Target, a LytTR family transcriptional regulator: MNDIIILSKSGRFISVKTINGEYILSDPLYQVEQKLNPTWFVKISQSEIVNLKYVKKWSFEGGGTIKIELINGIKSYTSRRYTKAIREILKGGKPLK

Starting binder, a 63-residue minibinder: SEVEIDVDKIIELLKKDPEKAKEVLREKIKEAKEQGMEEEGKMMAAFVALIAGNVEAALELLQ

Predicted starting complex, target first:
Amino acid sequence: MNDIIILSKSGRFISVKTINGEYILSDPLYQVEQKLNPTWFVKISQSEIVNLKYVKKWSFEGGGTIKIELINGIKSYTSRRYTKAIREILKGGKPLK
Amino acid sequence: SEVEIDVDKIIELLKKDPEKAKEVLREKIKEAKEQGMEEEGKMMAAFVALIAGNVEAALELLQ
């Protein structure tokens, strides 16, 4: 769980990038999401779930797009649509350890 | 856009001088607000504070 950096849906498969390597899962993204720690793992688009522990940089790209740079040179993007849901999670006051 | 938050640098500052770190993050929120992205800026700043383990700072930045 804690070694996962990002999960990305591509077609019928999920690419799971971890500190130790990359893996492919055939399960639907929503089923995999249910097994993840909701404190750290946040859905940032219809196809991607990010581990907040491994975010290195946030930047604004304009037009409501937010660029997220993760460790190991991994980059992903989220948008205004997903930020409201993320704000509600943060208001729950969950500490990161 | 040109508003950026470097998570590692801000986390370190939050540990050393939390009040200064909050000032820096509030300036980033102001920069985001000037681009019409205030809520996004608040969310990004609160995430950085939460990653550093400072729940109170995270909640304050969402105000």

The site on the target combined a strand and a helix. The strand ran from Lys56 to Glu61 and included the aromatic Trp58 and Phe60, with Ile66 on another strand nearby. The helix carried the hydrophobic Ile86 and Leu90 among the basic Arg80, Arg87 and Lys91.

All structures and binding outcomes here were computed, not measured. Each design was made from, and compared with, the best one so far, called the template. The first template was the starting binder, which the model could not place reliably on the target.

## Design 1: V7I+L50K

With V7I+L50K in place, the target was predicted to be engaged about as well as by the template. Ile7, in the binder's first helix, lay against the target's Val55, Lys56 and Trp58 and formed a backbone hydrogen bond with Lys56. Lys50, in the third helix, hydrogen-bonded to the backbone of the target's Leu90 and Lys94. These plausible contacts brought no advantage, and neither edit was kept.

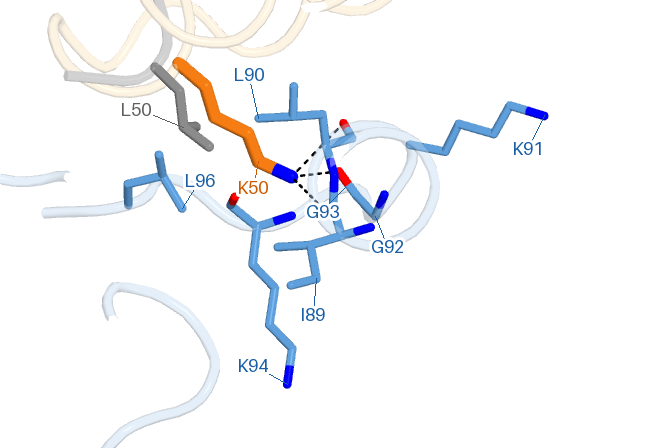
L50K near the target's Leu90, Lys94 and Leu96, with the old side chain in gray, the new one in orange and target residues in blue. Only one of the repeated predictions is pictured each time, with dashes for its possible hydrogen bonds; the text goes by what most predictions agree on, which may be fewer bonds.

## Design 2: E40Q+I51M

Predicted binding fell after E40Q+I51M. The edits removed a negative charge from the binder's third helix and replaced a branched side chain with a flexible one. Neither this design nor the template had a dependable pose, so contacts could not explain the drop.

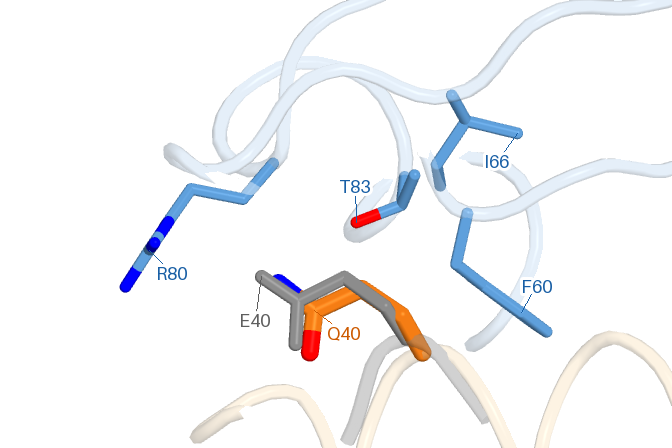
E40Q with the target's Phe60, Ile66, Arg80 and Thr83.

## Design 3: M44A

Under M44A, modelled interaction with the target was strongly favoured. The binder now docked in a defined way, with Ala44 of its third helix against the target's Trp58 and Phe60. Methionine had probably been too long for this spot, whereas a methyl group let the helix settle close to both rings. This design became the template.

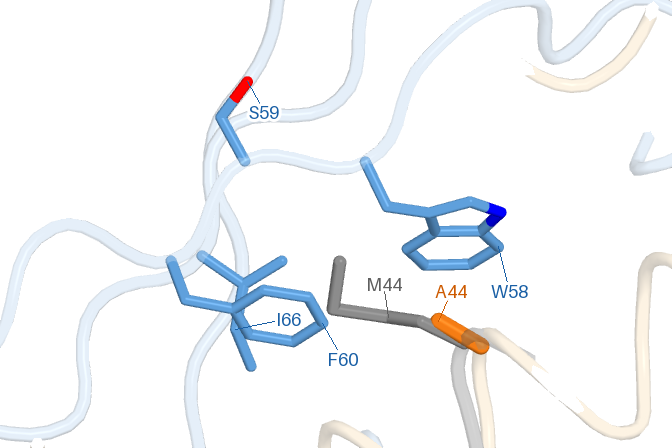
M44A with the target's Trp58, Phe60 and Ile66.

## Design 4: V7Y+V55A

After V7Y+V55A, the binder was expected to bind far more loosely. Its Val7 had rested on the target's Lys56 and shared a backbone hydrogen bond with it, while its Val55, in the fourth helix, had touched the target's Gly93 and Pro95. The variant had no reliable placement. Tyrosine may have crowded the strand, or alanine may have removed useful packing.

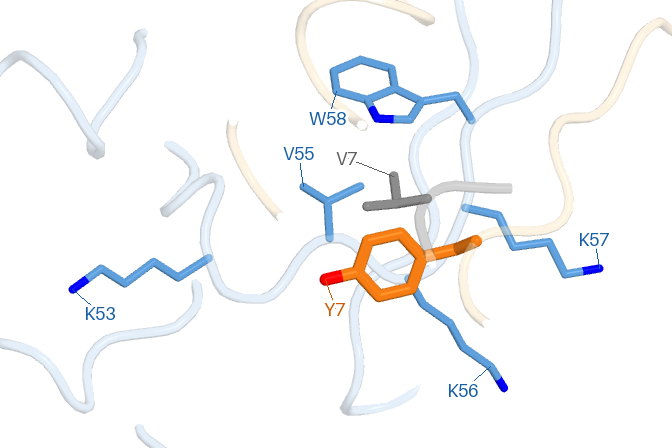
V7Y with the target's Val55, Lys56, Lys57 and Trp58.

## Design 5: D6G+M37A

The predicted grip of the D6G+M37A variant loosened sharply. Asp6, in the binder's strand, had only grazed the target's Lys56 and Lys57, but Met37, in the third helix, had spread across the target's Phe60, Gly62, Gly64, Thr65 and Ile66. The edited binder no longer docked convincingly. Lost methionine packing and a strand made more flexible by glycine were both possible causes.

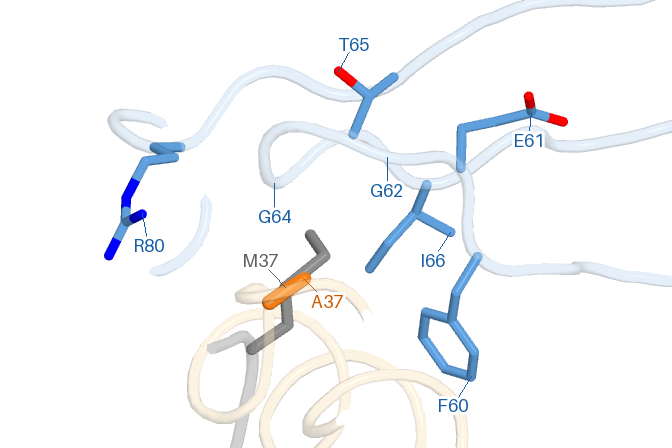
M37A with the target's Phe60, Gly62, Gly64, Thr65 and Ile66.

## Design 6: V3A

V3A yielded a looser binder in the prediction. Like the valine it replaced in the binder's strand, Ala3 touched the target's Phe60 and shared a backbone hydrogen bond with it. Other contacts rearranged: the binder's Glu4 moved from the target's Lys57 to Ser59, and its Phe47 left the target's Val55. Valine suits a strand better than alanine and offers more surface to a ring, which may explain the decline.

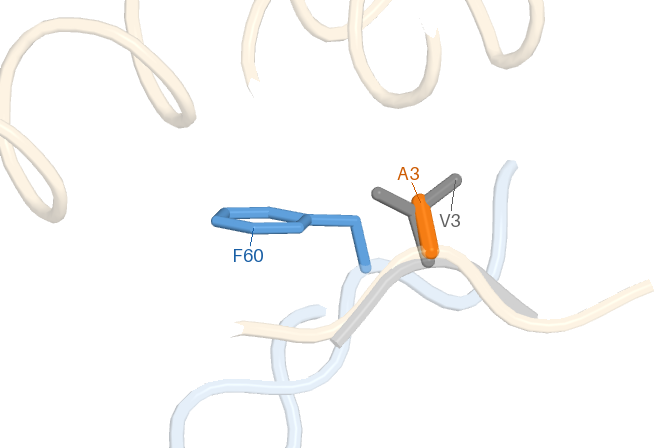
V3A with the target's Phe60.

## Design 7: M43F

With M43F in place, the target was predicted to be engaged far worse than by the template. Met43, in the binder's third helix, had reached the target's Trp58 as well as Thr83, Ile86, Arg87 and Leu90. Phe43 retained only Thr83 and Arg87. A flexible chain could apparently follow the space between the target's strand and helix where a rigid ring could not.

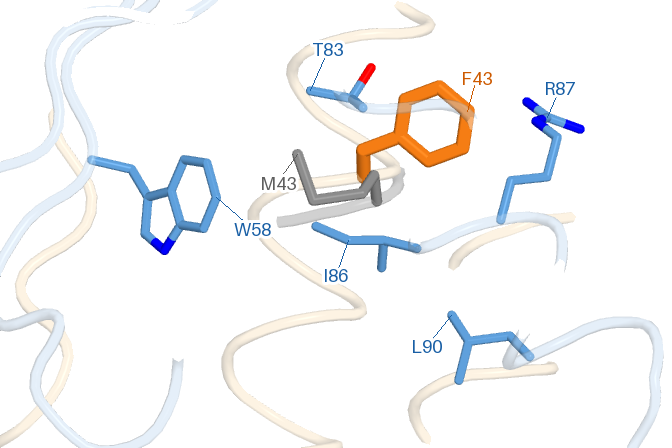
M43F with the target's Trp58, Thr83, Ile86, Arg87 and Leu90.

## Design 8: E2N+L50M

Computed binding improved after E2N+L50M. Near the binder's N-terminus, Glu2 had hydrogen-bonded to the target's Ser59 but sat close to the like-charged Glu61. Neutral Asn2 gave up that bond and merely brushed the target's Phe60 and Glu61. Met50 kept leucine's contacts with the target's Leu90 and Gly93 and added Lys94, Pro95 and Leu96. Less repulsion, wider packing or both could have helped, and the pair was carried into the new template.

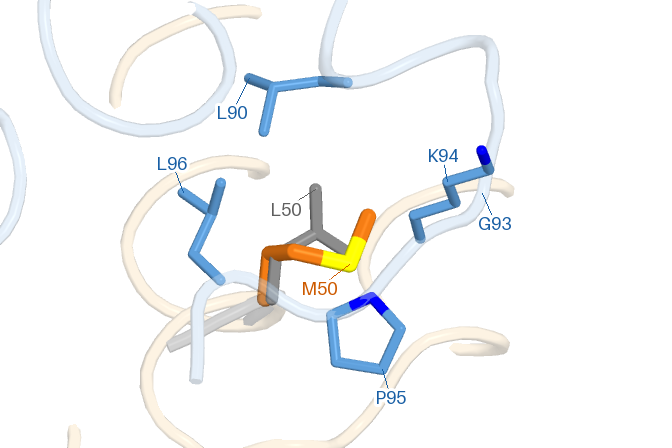
L50M with the target's Leu90, Gly93, Lys94, Pro95 and Leu96.

## Design 9: A32L+F47V

Under A32L+F47V, interaction with the target was predicted to be more favourable. Ala32, in the binder's second helix, had made no lasting contact, whereas Leu32 reached the target's Phe60. In the third helix, Val47 kept phenylalanine's contacts with the target's Leu52 and Trp58, trading Val55 and Leu96 for Leu90.

The binder's Ile5 also gained the target's Trp58, while its Met50 left Gly93 and Pro95. Growing one side chain and shrinking another may have seated the binder better around the aromatic rings, though their effects could not be separated. Both edits joined the template.

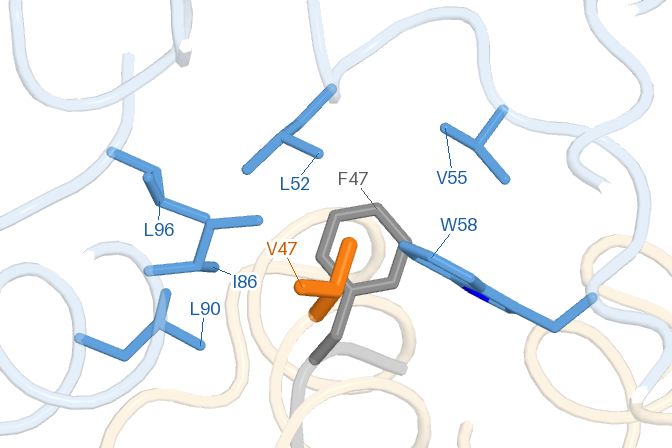
F47V with the target's Leu52, Val55, Trp58, Leu90 and Leu96.

## Design 10: N2E+M37E

After N2E+M37E, the binder was expected to bind much as before. Glu2 recovered its hydrogen bond to the target's Ser59, along with its closeness to the negative Glu61. Glu37 exchanged methionine's packing on the target's Phe60, Gly64 and Ile66 for a hydrogen bond to the Gly64 backbone. Polar gains may have offset the losses, suggesting that neither position demanded one particular chemistry. The template stayed unchanged.

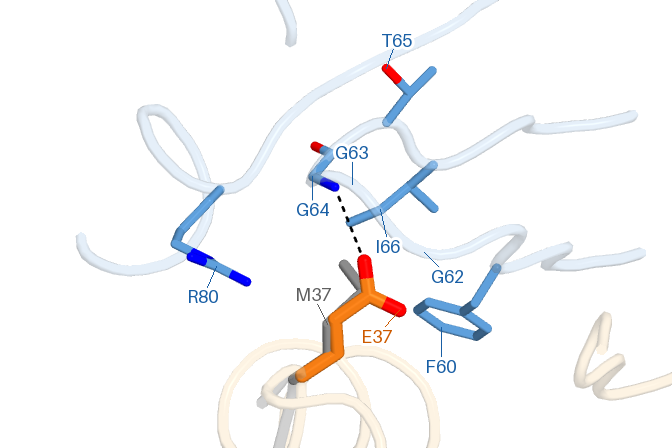
M37E with the target's Phe60, Gly64 and Ile66.

## Design 11: E40I+A46L

The modelled grip of the E40I+A46L variant weakened greatly. Glu40, in the binder's third helix, had lain against the target's Ile66, Arg80 and Thr83. Ile40 picked up Phe60 but lost Arg80, a more natural neighbour for an acid. Leu46, like the alanine before it, scarcely reached the target's Leu90. The binder's Met43 also lost the target's Thr83 and Arg87, so either edit may have disturbed the seating of the helix.

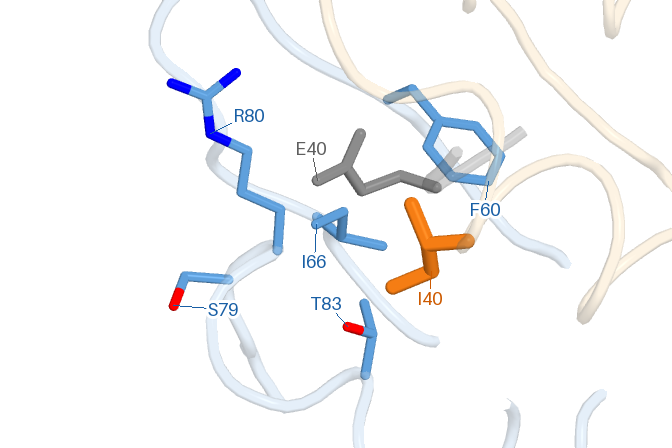
E40I with the target's Phe60, Ile66, Arg80 and Thr83.

## Design 12: D8G+E39V

D8G+E39V yielded a far looser binder by prediction. Asp8, in the binder's first helix, had formed a salt bridge with the target's Lys56, and Glu39, in the third, had formed one with Arg87. The variant had no trustworthy pose. Both acids were gone, and glycine and valine also suit helices poorly, so lost charge pairing was only one possible cause.

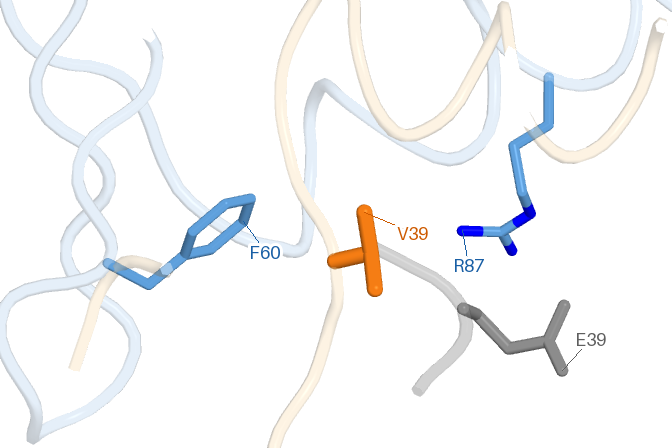
E39V, laid onto the template's pose, with the target's Phe60 and Arg87.

## Design 13: E39D+A46F

With E39D+A46F in place, predicted engagement of the target was much poorer than the template's. The binder's Asp39 preserved the salt bridge to the target's Arg87, and Phe46 now pressed on the target's Leu90. However, the pose shifted and the binder's Met43 lost Arg87. The shorter acid may have pulled the helix out of position, or the ring may have pushed it.

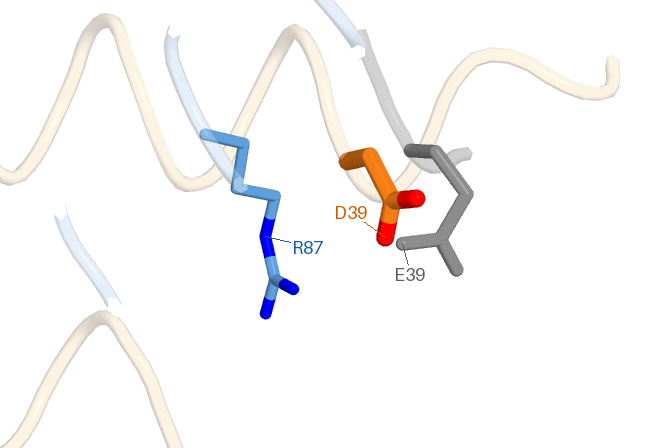
E39D with the target's Arg87.

## Design 14: L32F

Predicted binding dropped steeply after L32F. The binder's Leu32 had sat against the target's Phe60, but Phe32 hardly met it. Although the binder's Gln35 gained that ring, its Val3 and Ile5 both lost it, and Ile5 lost Trp58 too. Leucine seemed to be a good size here: alanine had made no steady contact, and phenylalanine apparently disrupted its neighbours.

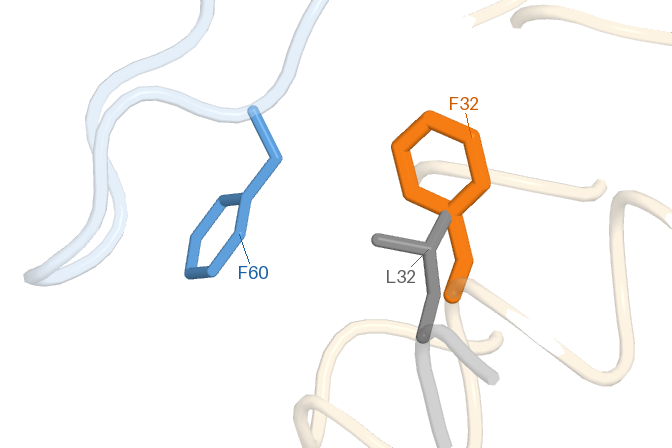
L32F with the target's Phe60.

## Design 15: E60D

Under E60D, computed interaction with the target was essentially unaffected. Neither Glu60 nor Asp60, in the binder's fourth helix, made steady contact with the target. Shortening an acid away from the interface, with its charge preserved, would be expected to matter little. The edit was not kept.

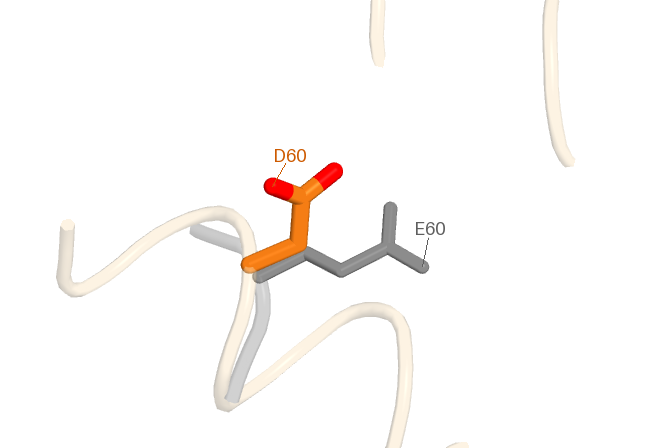
E60D, with no target residue close enough to be drawn.

## Design 16: V7W

After V7W, the binder was predicted to bind much more loosely. Trp7 kept valine's packing and backbone hydrogen bond with the target's Lys56, but exchanged the target's Val55 for Trp58. That swap alone did not explain so large a loss. With tyrosine also part of a poor design and isoleucine part of a neutral one, the position seemed to prefer a compact aliphatic side chain.

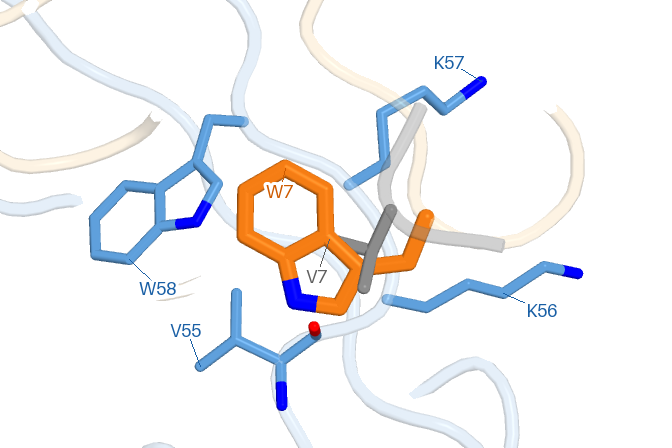
V7W with the target's Val55, Lys56, Lys57 and Trp58.

## Design 17: I5A

The computed grip of the I5A variant slackened markedly. In the binder's strand, Ala5 kept the backbone hydrogen bond to the target's Trp58 but lost isoleucine's packing on Trp58 and Phe60. The salt bridge from the binder's Asp8 to the target's Lys56 also disappeared. Strand pairing appeared to need hydrophobic side-chain support as well as backbone bonds.

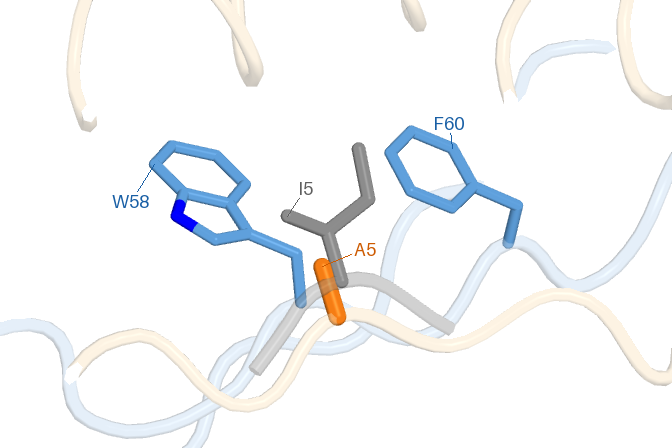
I5A with the target's Trp58 and Phe60.

## What the target wanted

The best binder was design 9, carrying E2N+A32L+M44A+F47V+L50M. It had a confidently modelled interface and was predicted to bind far better than the starting binder.

Final binder: SNVEIDVDKIIELLKKDPEKAKEVLREKIKELKEQGMEEEGKMAAAVVAMIAGNVEAALELLQ

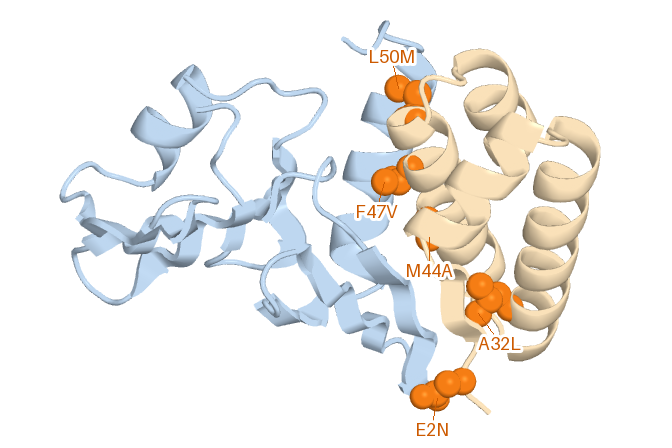
The final complex, with the target in pale blue, the binder in pale orange and side chains that differ from the start as orange spheres.

The predictions favoured pairing with the target's strand, through backbone hydrogen bonds from the binder's Val3, Ile5 and Val7 to the target's Phe60, Trp58 and Lys56. Branched aliphatic side chains suited all three positions. Alanine at 3 or 5 and tryptophan at 7 weakened predicted binding.

Around the target's Trp58 and Phe60, they favoured hydrophobic side chains of well-matched size. The clearest gain came from a small alanine at binder position 44. Flexible Met43 spanned the target's strand and helix, and Leu32 and Val47, introduced together, added to the packing. Met50, which ended against the target's Trp40, had also arrived in a pair, and Met37 appeared replaceable by glutamate.

At the edges, the favoured design set acids beside the target's basic residues: Glu4 with Lys57, Asp8 with Lys56, Glu39 with Arg87 and Glu40 near Arg80. None of these acids was tested alone.

Above all, the predictions argued against excess bulk: methionine at binder position 44, aromatic rings at 7, 32 and 43, and possibly large residues at 46, which were tried only alongside other edits.